# A minibinder against a bacterial DUF362 domain-containing protein

The target, a bacterial DUF362 domain-containing protein: MDAEGTVDLPVKGGKHFKAVSMGGHIVNYDSMIVLTHFKGHVMGGFGGSMKNIAIGCADGKIGKAQVHGVDDVTKPWDQWPAKERLMENMAESAKAVVDHFAPRIVYINVLRRMSVDCDCAGTSAAEPTIPDIGILASTDILAIDQASVDLVYNQTHNHDLVERIETRHGLRQLSYMRELGMGSENYELVDIG

The 63-residue starting binder: MSDATIDFVERVLREAGVNLDLREPGTVLFARVVDGEVERAISRLLARLSRSRGPSWPVIEAS

Computed backbone of the complex, before any changes:
């Protein structure tokens, strides 16, 4: 049931949207923990904290249509925007969420069992080829997703996940977040053991 | 991610009242998972991020 309705959250500095339509329940919280299983993604290349809130907080009709760049999500569409435009739309949706909660939002990325596709890719889930890395936490959404990608790129047996990220232009998620001022790509990684 | 891990994280955050030191932008904490103990790793990370009492935190997870 959608008893909460929807709410528009502004996108300061957005190039594509003035506001994004969110599920109405979002105004009932004064803080948020974003818990993400970091892995490959068929459309975004990878799915980290930014993609998690960009899609997860957007309301099911208008907001998701905005993110996917379609006029109407019920239309059959072979040409839904992909690659860079999808990444930019997601980052603007995420910025609306981040700005709404700032400074009371924290991100956790779990870099374990990282397959090239999400669970929605079907019942034939391929075994991850990349070894488990660990778990990251930060209050900086750009820093944590950048660090996650960097750790993947420096890990052994990573070629299928790196290929997925690059063929979908997934790194645009990071570069556009930087352009929007959503955090720091020059992070300090503190290994707590 | 298992449902048990999600439940554990929600309980720890709800009970602890995690409050974050937001004066260190650009810092990323990293924890290794020993013997599959994901909940312990998350708890250590959150303890390092929190230094004082704060409001309860809702948890949002992508499936």
């Amino acid at each position: 049931m959608d008893a909460e309705g929807t709410v528009d959250l502004p996108v300061k500095g957005g190039k594509h949207f003035k506001a994004v339509s969110m599920g109405g329940h979002i105004v009932n919280y004064d803080s948020m923990i974003v818990l993400t299983h970091f892995k490959g993604h068929v459309m975004g290349g990878f799915g980290g904290s930014m993609k998690n809130i960009a899609i997860g907080c957007a309301d099911g009709k208008i907001g998701k249509a905005q993110v996917h760049g379609v006029d109407d999500v019920t239309k059959p569409w072979d040409q839904w925007p992909a690659k860079e435009r999808l990444m930019e739309n997601m980052a603007e949706s995420a910025k609306a969420v981040v700005d709404h909660f700032a400074p009371r939002i924290v991100y956790i990325n779990v870099l374990r069992r990282m397959s090239v596709d999400c669970d929605c890719a079907g019942t034939s889930a391929a075994e991850p080829t990349i070894p488990d890395i660990g778990i990251l936490a930060s209050t900086d959404i750009l820093a944590i997703d950048q660090a996650s990608v960097d750790l993947v790129y420096n890990q052994t047996h990573n070629h299928d996940l790196v290929e997925r990220i690059e063929t979908r232009h997934g790194l645009r998620q990071l570069s556009y977040m930087r352009e929007l001022g959503m955090g720091s790509e020059n992070y300090e990684l503190v290994d707590i053991g | 991610m298992s449902d048990a891990t999600i439940d554990f994280v929600e309980r720890v955050l709800r009970e602890a009242g995690v409050n974050l030191d937001l004066r260190e932008p650009g810092t990323v904490l990293f924890a290794r998972v020993v013997d599959g103990e994901v909940e312990r790793a998350i708890s250590r990370l959150l303890a390092r991020l929190s230094r004082s009492r704060g409001p309860s935190w809702p948890v949002i997870e992508a499936s």

The site combined exposed strand edges with hydrophobic surfaces. The binder's first strand, residues 27–31, hydrogen-bonded to the target's backbone around Ile135–Ala137 and Glu188–Ile192. Its second strand ran alongside target Ser31–Leu35, and its helices covered nearby nonpolar side chains.

None of these binders was made or assayed; all structures and binding effects are computed. Each mutant was built from the working design, the best so far, and compared with it. Residues are the binder's unless assigned to the target.

## 1. Phe30→Leu + Ser63→Asn

The Phe30→Leu + Ser63→Asn mutant was predicted to be about as good a binder as the working design. In the first strand, Leu30 kept the backbone hydrogen bonds to target Val190 and Ile192 and still touched target Leu136, but lost the ring's reach to target Ile133 and Leu189. The C-terminal Asn63 only grazed the target. Neither mutation was kept.

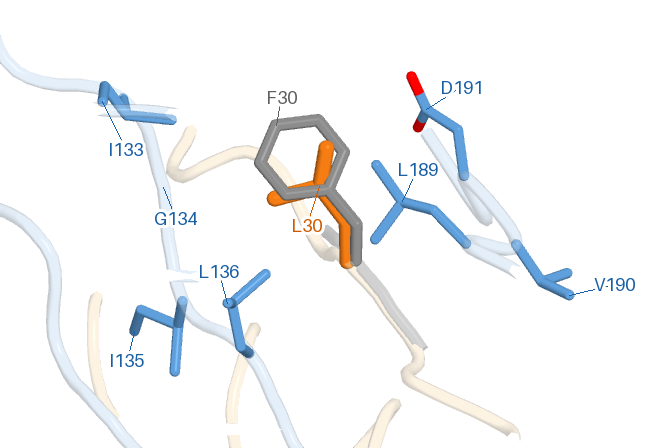
Phe30→Leu beside target Ile133, Leu136 and Leu189, with the old side chain gray, the new one orange and target residues blue. Throughout, dashed lines are the polar contacts of just the one model drawn; the text counts only contacts that most of the models share.

## 2. Leu29→Trp + Pro58→Phe

With Leu29→Trp + Pro58→Phe, the binder was predicted to grip the target better. Trp29 retained the backbone bond to target Ala137 and extended its nonpolar contact from target Val190 to Ile192. In the second strand, Phe58 reached target His25 and added a backbone bond to target Ser31; unlike proline, it has an amide hydrogen to donate.

The pose also shifted, bringing Thr5 against target Ser31 and Ile33 while Met1 and Leu13 lost their contacts. Either mutation could have contributed, and both entered the working design.

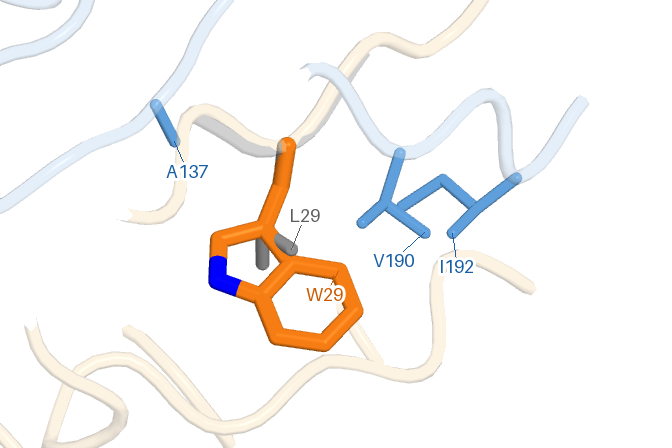
Leu29→Trp with target Ala137, Val190 and Ile192.

## 3. Leu46→Ile + Phe58→Glu

Predicted binding was impaired in the Leu46→Ile + Phe58→Glu mutant, and no reliable pose emerged. Leu46, in the second helix, had rested against target Val110 and Ile135, and Phe58 against target His25, Tyr29 and Met32. A carboxylate may have suited that largely nonpolar patch poorly, and β-branched isoleucine may have strained the helix. Both were discarded.

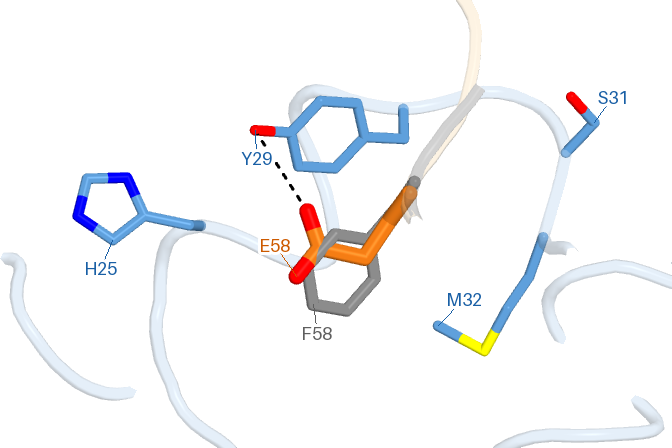
Phe58→Glu with target His25, Tyr29, Ser31 and Met32.

## 4. Thr27→Val + Phe30→Leu

Thr27→Val + Phe30→Leu made for a far better binder in the prediction. Val27 kept threonine's backbone bond to target Ser138 and its contact with target Val190, where a methyl group plausibly suited better than a hydroxyl. Leu30 gave up target Ile133 but still met Leu136, Leu151, Leu189 and Asp191. Just beyond the strand, Arg32 and Val33 gained backbone bonds to the target's terminal Gly193.

Leu30 had brought no gain in mutant 1, but its partner and background differed there, so the credit could not be divided. Both mutations were carried forward.

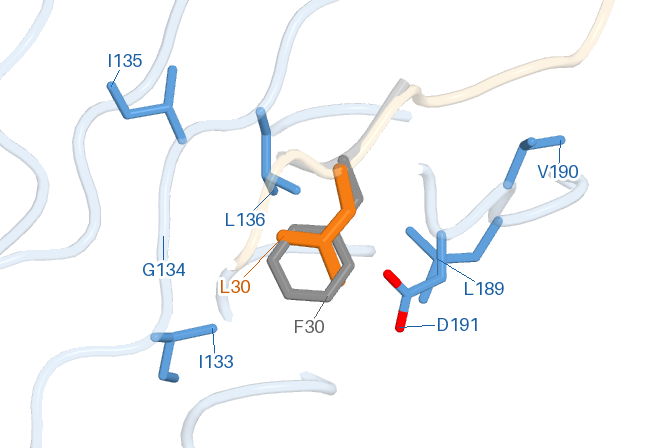
Phe30→Leu with target Ile133, Leu136, Leu189 and Asp191.

## 5. Glu61→Ala + Ser63→Asn

Compared with the working design, Glu61→Ala + Ser63→Asn was predicted to bind far more weakly. Glu61, in the C-terminal tail, had only brushed target Leu35, His37 and Asn52, and alanine lost the histidine. Asn63 gained a backbone bond to target Lys39. Elsewhere, Val33 parted from target Gly193 and Val34 from target Arg112. The small local changes did not explain so large a decline, and the mutant was dropped.

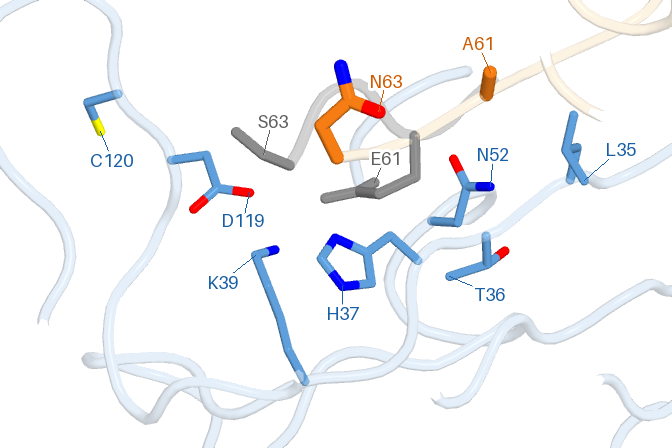
Glu61→Ala + Ser63→Asn with target Leu35, His37, Lys39 and Asn52.

## 6. Trp57→Ile + Ser63→Asn

The Trp57→Ile + Ser63→Asn mutant was predicted to be a worse binder than the working design. Trp57, in the second strand, had spread its indole over target Ile26, Tyr29, Met32 and Phe101 while bonding to the backbone of target Ser31. Ile57 lost all of this and touched only target Ile33, suggesting that it was too small for the patch. Asn63 again bonded to target Lys39. Neither was retained.

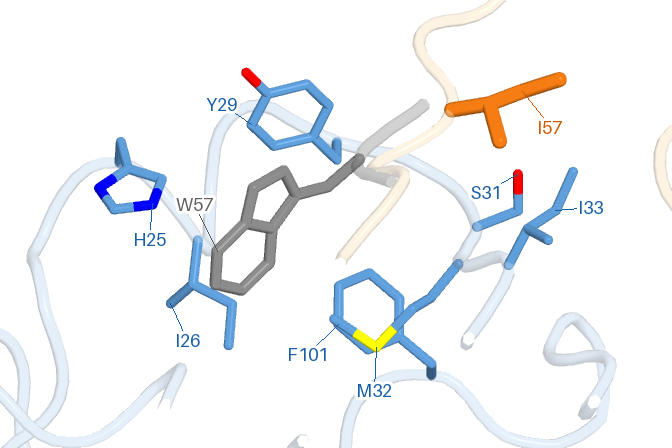
Trp57→Ile with target Ile26, Tyr29, Met32, Ile33 and Phe101.

## 7. Phe8→Met + Trp57→Tyr

With Phe8→Met + Trp57→Tyr, the modelled grip on the target was worse. Position 8, in the first helix, skimmed target Ile33 with either side chain. Tyr57 left the tryptophan's patch and touched only target Ser31, while Phe58 moved onto target His25 and Tyr29. A smaller, more polar ring apparently could not replace the indole, though Met8 may have shared the blame. The working design stood.

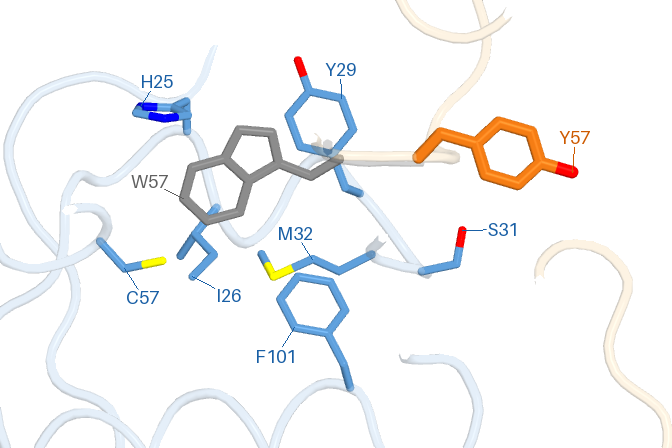
Trp57→Tyr with target Ile26, Tyr29, Ser31, Met32 and Phe101.

## 8. Ser56→Arg + Ile60→Leu

Computed binding was impaired for Ser56→Arg + Ile60→Leu. Arg56, just before the second strand, traded serine's hydrogen bond to target Ser31 for backbone bonds to target Asp30 and Ser31 and contact with Tyr29. Leu60, previously a marginal contact as isoleucine, settled against target Met32, Asn52, Ile53 and Gly56 and paired with the target's backbone at Ile33 and Leu35.

These gains may have been offset elsewhere, since Thr5 lost target Ile33, Leu30 lost target Leu151, and Val33 lost its bond to target Gly193. The pair was rejected.

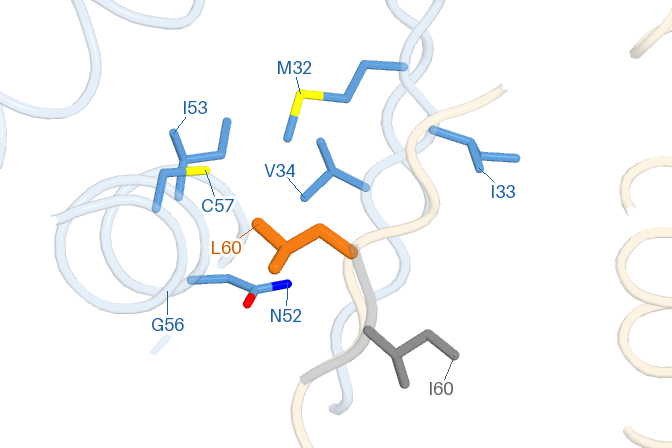
Ile60→Leu with target Met32, Asn52, Ile53 and Gly56.

## 9. Met1→Arg + Ser63→Asn

Met1→Arg + Ser63→Asn was predicted to make a far worse binder. Met1 had no stable contact, whereas Arg1 came just within reach of target Arg104, a like charge. Asn63 once more bonded to target Lys39. Arg32 and Val33 both lost their backbone bonds to target Gly193, which may have mattered, but how the terminal mutations caused this was unclear. Neither was kept.

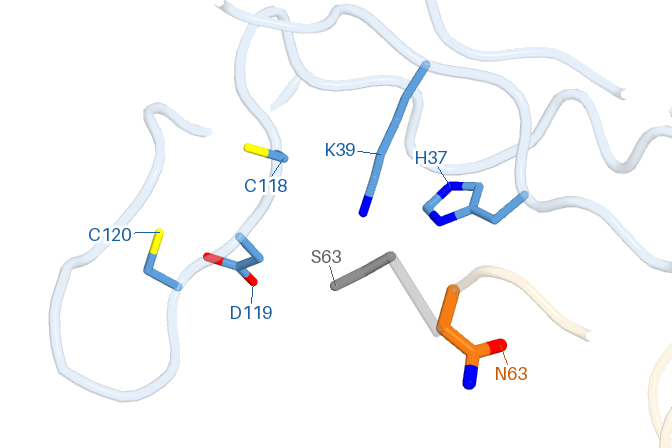
Ser63→Asn with target His37, Lys39, Cys118 and Cys120.

## 10. Phe8→Ala + Ile60→Leu

Against the working design, Phe8→Ala + Ile60→Leu was expected to bind much more weakly. Ala8 lost the ring's light contact with target Ile33. Leu60 again paired with target Ile33 and Leu35 and touched Asn52, Ile53 and Gly56. The pose shifted, and Thr5 lost its hydrogen bond to target Ser31. Phe8 may have braced the binder's own fold, although Leu60 had also accompanied a decline in mutant 8. Both were set aside.

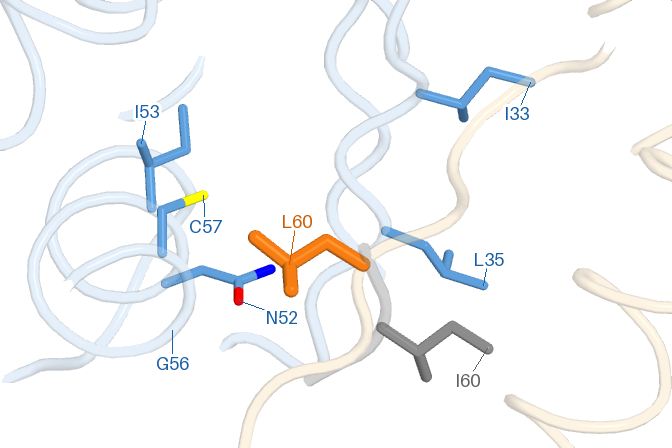
Ile60→Leu with target Ile33, Leu35, Asn52, Ile53 and Gly56.

## 11. Arg32→Leu + Ile60→Pro

The Arg32→Leu + Ile60→Pro mutant was predicted to be a far worse binder, and its placement on the target was uncertain. Arg32 had formed a salt bridge with target Asp191, which leucine cannot do. Ile60 had touched the target only lightly, but proline lacks an amide hydrogen and fits strands poorly. Either change could have been disruptive, and neither was adopted.

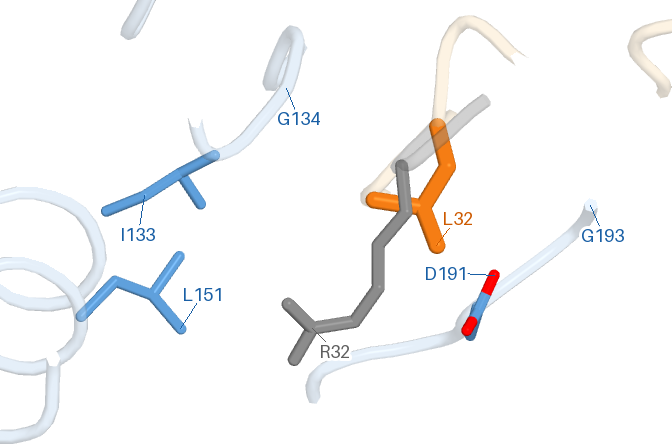
Arg32→Leu with target Ile133, Leu151, Asp191 and Gly193.

## 12. Met1→Arg + Ser43→Arg

With Met1→Arg + Ser43→Arg, the binder was expected to hold the target less well. Position 1 made no lasting contact before or after. In the second helix, Arg43 reached target Leu35, which serine had not, but that residue offered no partner for its charge. Thr5 lost target Ile33, Leu22 lost target Val106, and Val33 lost its bond to target Gly193. The contacts gave no clear cause, and the working design remained.

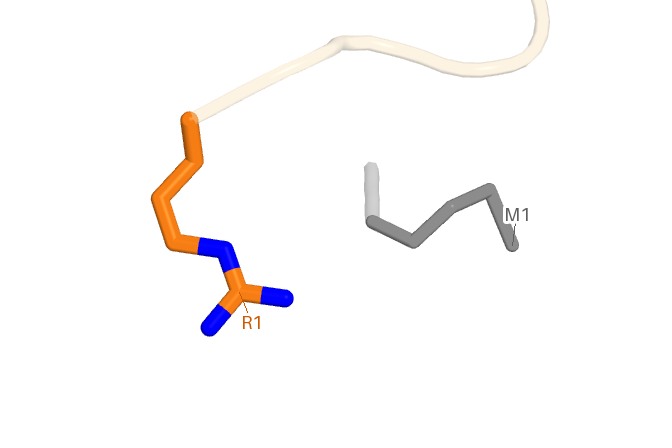
Met1→Arg, with the old binder laid onto the new pose and no target residue near enough to be drawn.

## 13. Asn19→Ile + Trp29→Ile

Predicted binding was severely impaired by Asn19→Ile + Trp29→Ile. Loop position 19 grazed target Ile192 in both forms. Ile29 preserved the backbone bond to target Ala137 and the contacts with target Val190 and Ile192, while Val9 lost target Ile33. The smaller side chain may have covered the same partners less fully, or the loop may have needed asparagine; the contacts did not settle it. Both mutations were dropped.

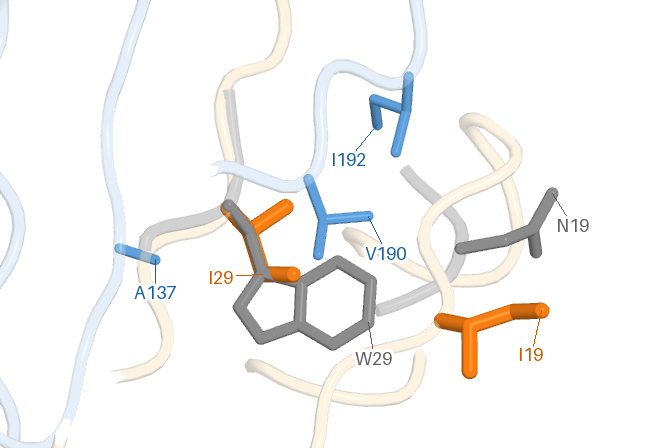
Asn19→Ile + Trp29→Ile with target Ala137, Val190 and Ile192.

## 14. Trp57→Ile + Glu61→Ala

Trp57→Ile + Glu61→Ala made for a much worse binder in the model. As in mutant 6, Ile57 abandoned the tryptophan's patch for target Ile33, and as in mutant 5, Ala61 lost touch with target His37. Both Ala61 mutants fell steeply, hinting that the glutamate mattered more than its slight contacts implied. Neither mutation was carried forward.

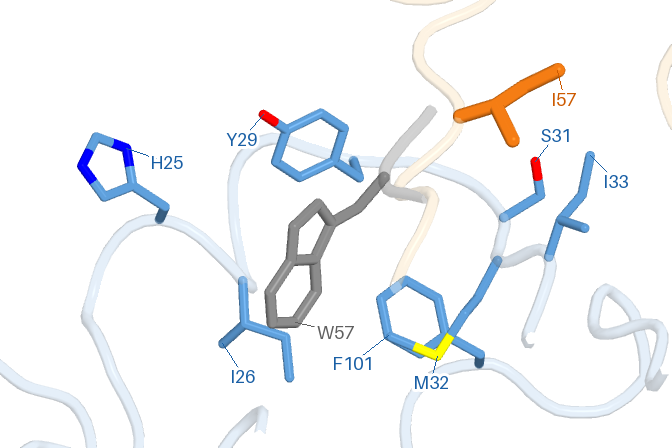
Trp57→Ile with target Ile26, Tyr29, Met32, Ile33 and Phe101.

## 15. Asp3→Trp + Val34→Gln

Relative to the working design, Asp3→Trp + Val34→Gln was predicted to bind far less tightly. Near the N-terminus, Trp3 lay against target Pro103, which aspartate had only brushed. Val34, in the loop after the first strand, had nestled against target Arg112, Gly134 and Ile135; the longer, polar glutamine found no stable partner. The pose shifted, and Arg32 and Val33 lost their bonds to target Gly193, perhaps because the loop had lost an anchor. The mutant was discarded.

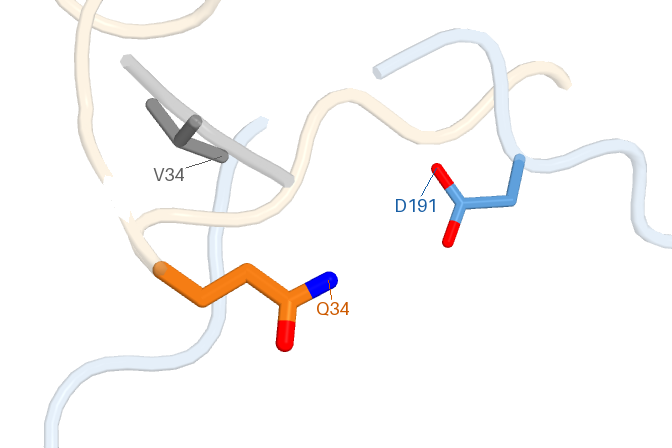
Val34→Gln with target Asp191, the old binder laid onto the new pose.

## 16. Glu39→Asp + Trp57→Leu

The Glu39→Asp + Trp57→Leu mutant was computed to be a far worse binder than the working design. Asp39, in the second helix, kept the salt bridge to target Arg112, although aspartate is less suited to helices. Leu57 retained only target Met32, losing Ile26, Tyr29, Phe101 and the backbone bond to Ser31. As with isoleucine and tyrosine, loss of the indole's broad coverage seemed the likelier cause. Neither was kept.

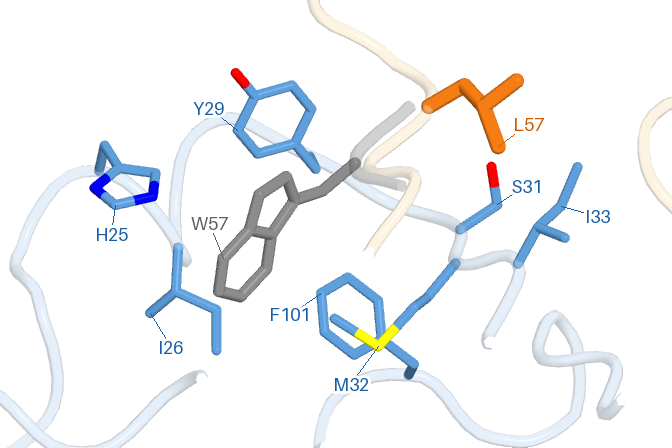
Trp57→Leu with target Ile26, Tyr29, Ser31, Met32 and Phe101.

## 17. Ile6→Tyr + Leu30→Phe

With Ile6→Tyr + Leu30→Phe, the predicted grip was far worse. Tyr6, in the first helix, turned glancing contacts into a hydrogen bond to the backbone of target Pro103 and firmer contact with target Thr139. Phe30 regained target Ile133 and kept leucine's other partners. However, the pose shifted, separating Val33 from target Gly193 and Val34 from target Arg112. Either larger side chain might have displaced the binder, and both were rejected.

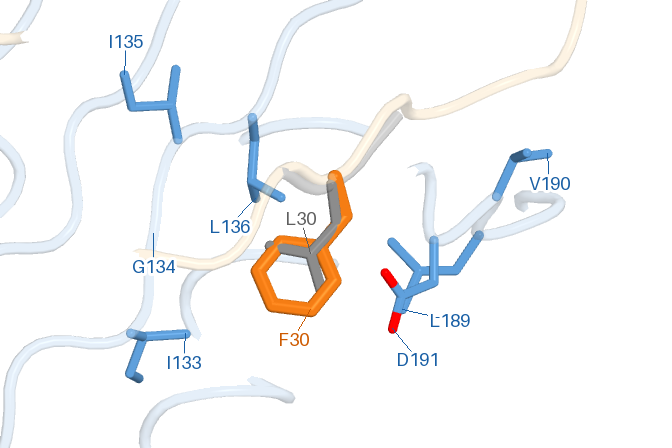
Leu30→Phe with target Ile133, Leu136, Leu189 and Asp191.

## The resulting design and what the target favored

Mutant 4 was the best overall, carrying Thr27→Val + Leu29→Trp + Phe30→Leu + Pro58→Phe. It was predicted to bind far better than the starting binder, with a confidently modelled interface.

Its sequence: MSDATIDFVERVLREAGVNLDLREPGVVWLARVVDGEVERAISRLLARLSRSRGPSWFVIEAS

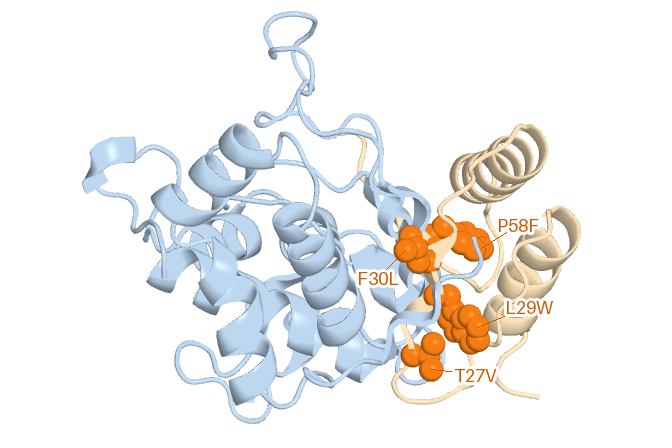
The final complex, with the target pale blue, the binder pale orange and side chains that differ from the start as orange spheres.

The predictions favored a nonpolar first strand hydrogen-bonded to the target's backbone on both sides. Val27 and the broad Trp29 covered target Val190, with the indole extending to Ile192. Val28, never varied, sat among target Leu136, Ala143, Ile144, Ala147, Tyr187 and Leu189, and Leu30 adjoined target Leu136 and Leu151. After the strand, the favored arrangement had a positive charge at 32 facing target Asp191, backbone bonds to target Gly193, and a compact hydrophobic residue at 34. An acidic residue at 39 paired with target Arg112.

In the second strand, the predictions favored tryptophan at 57, over target Ile26, Tyr29, Met32 and Phe101, with phenylalanine beside it at 58. They disfavored mutants with smaller residues at 57 or 29, glutamate at 58, leucine or proline at 60, or alanine at 8 or 61. Extra peripheral contacts did not by themselves signal better predicted binding, and often coincided with loosening around target Gly193. Because every mutation was tried with a partner, these preferences remain inferences about pairs.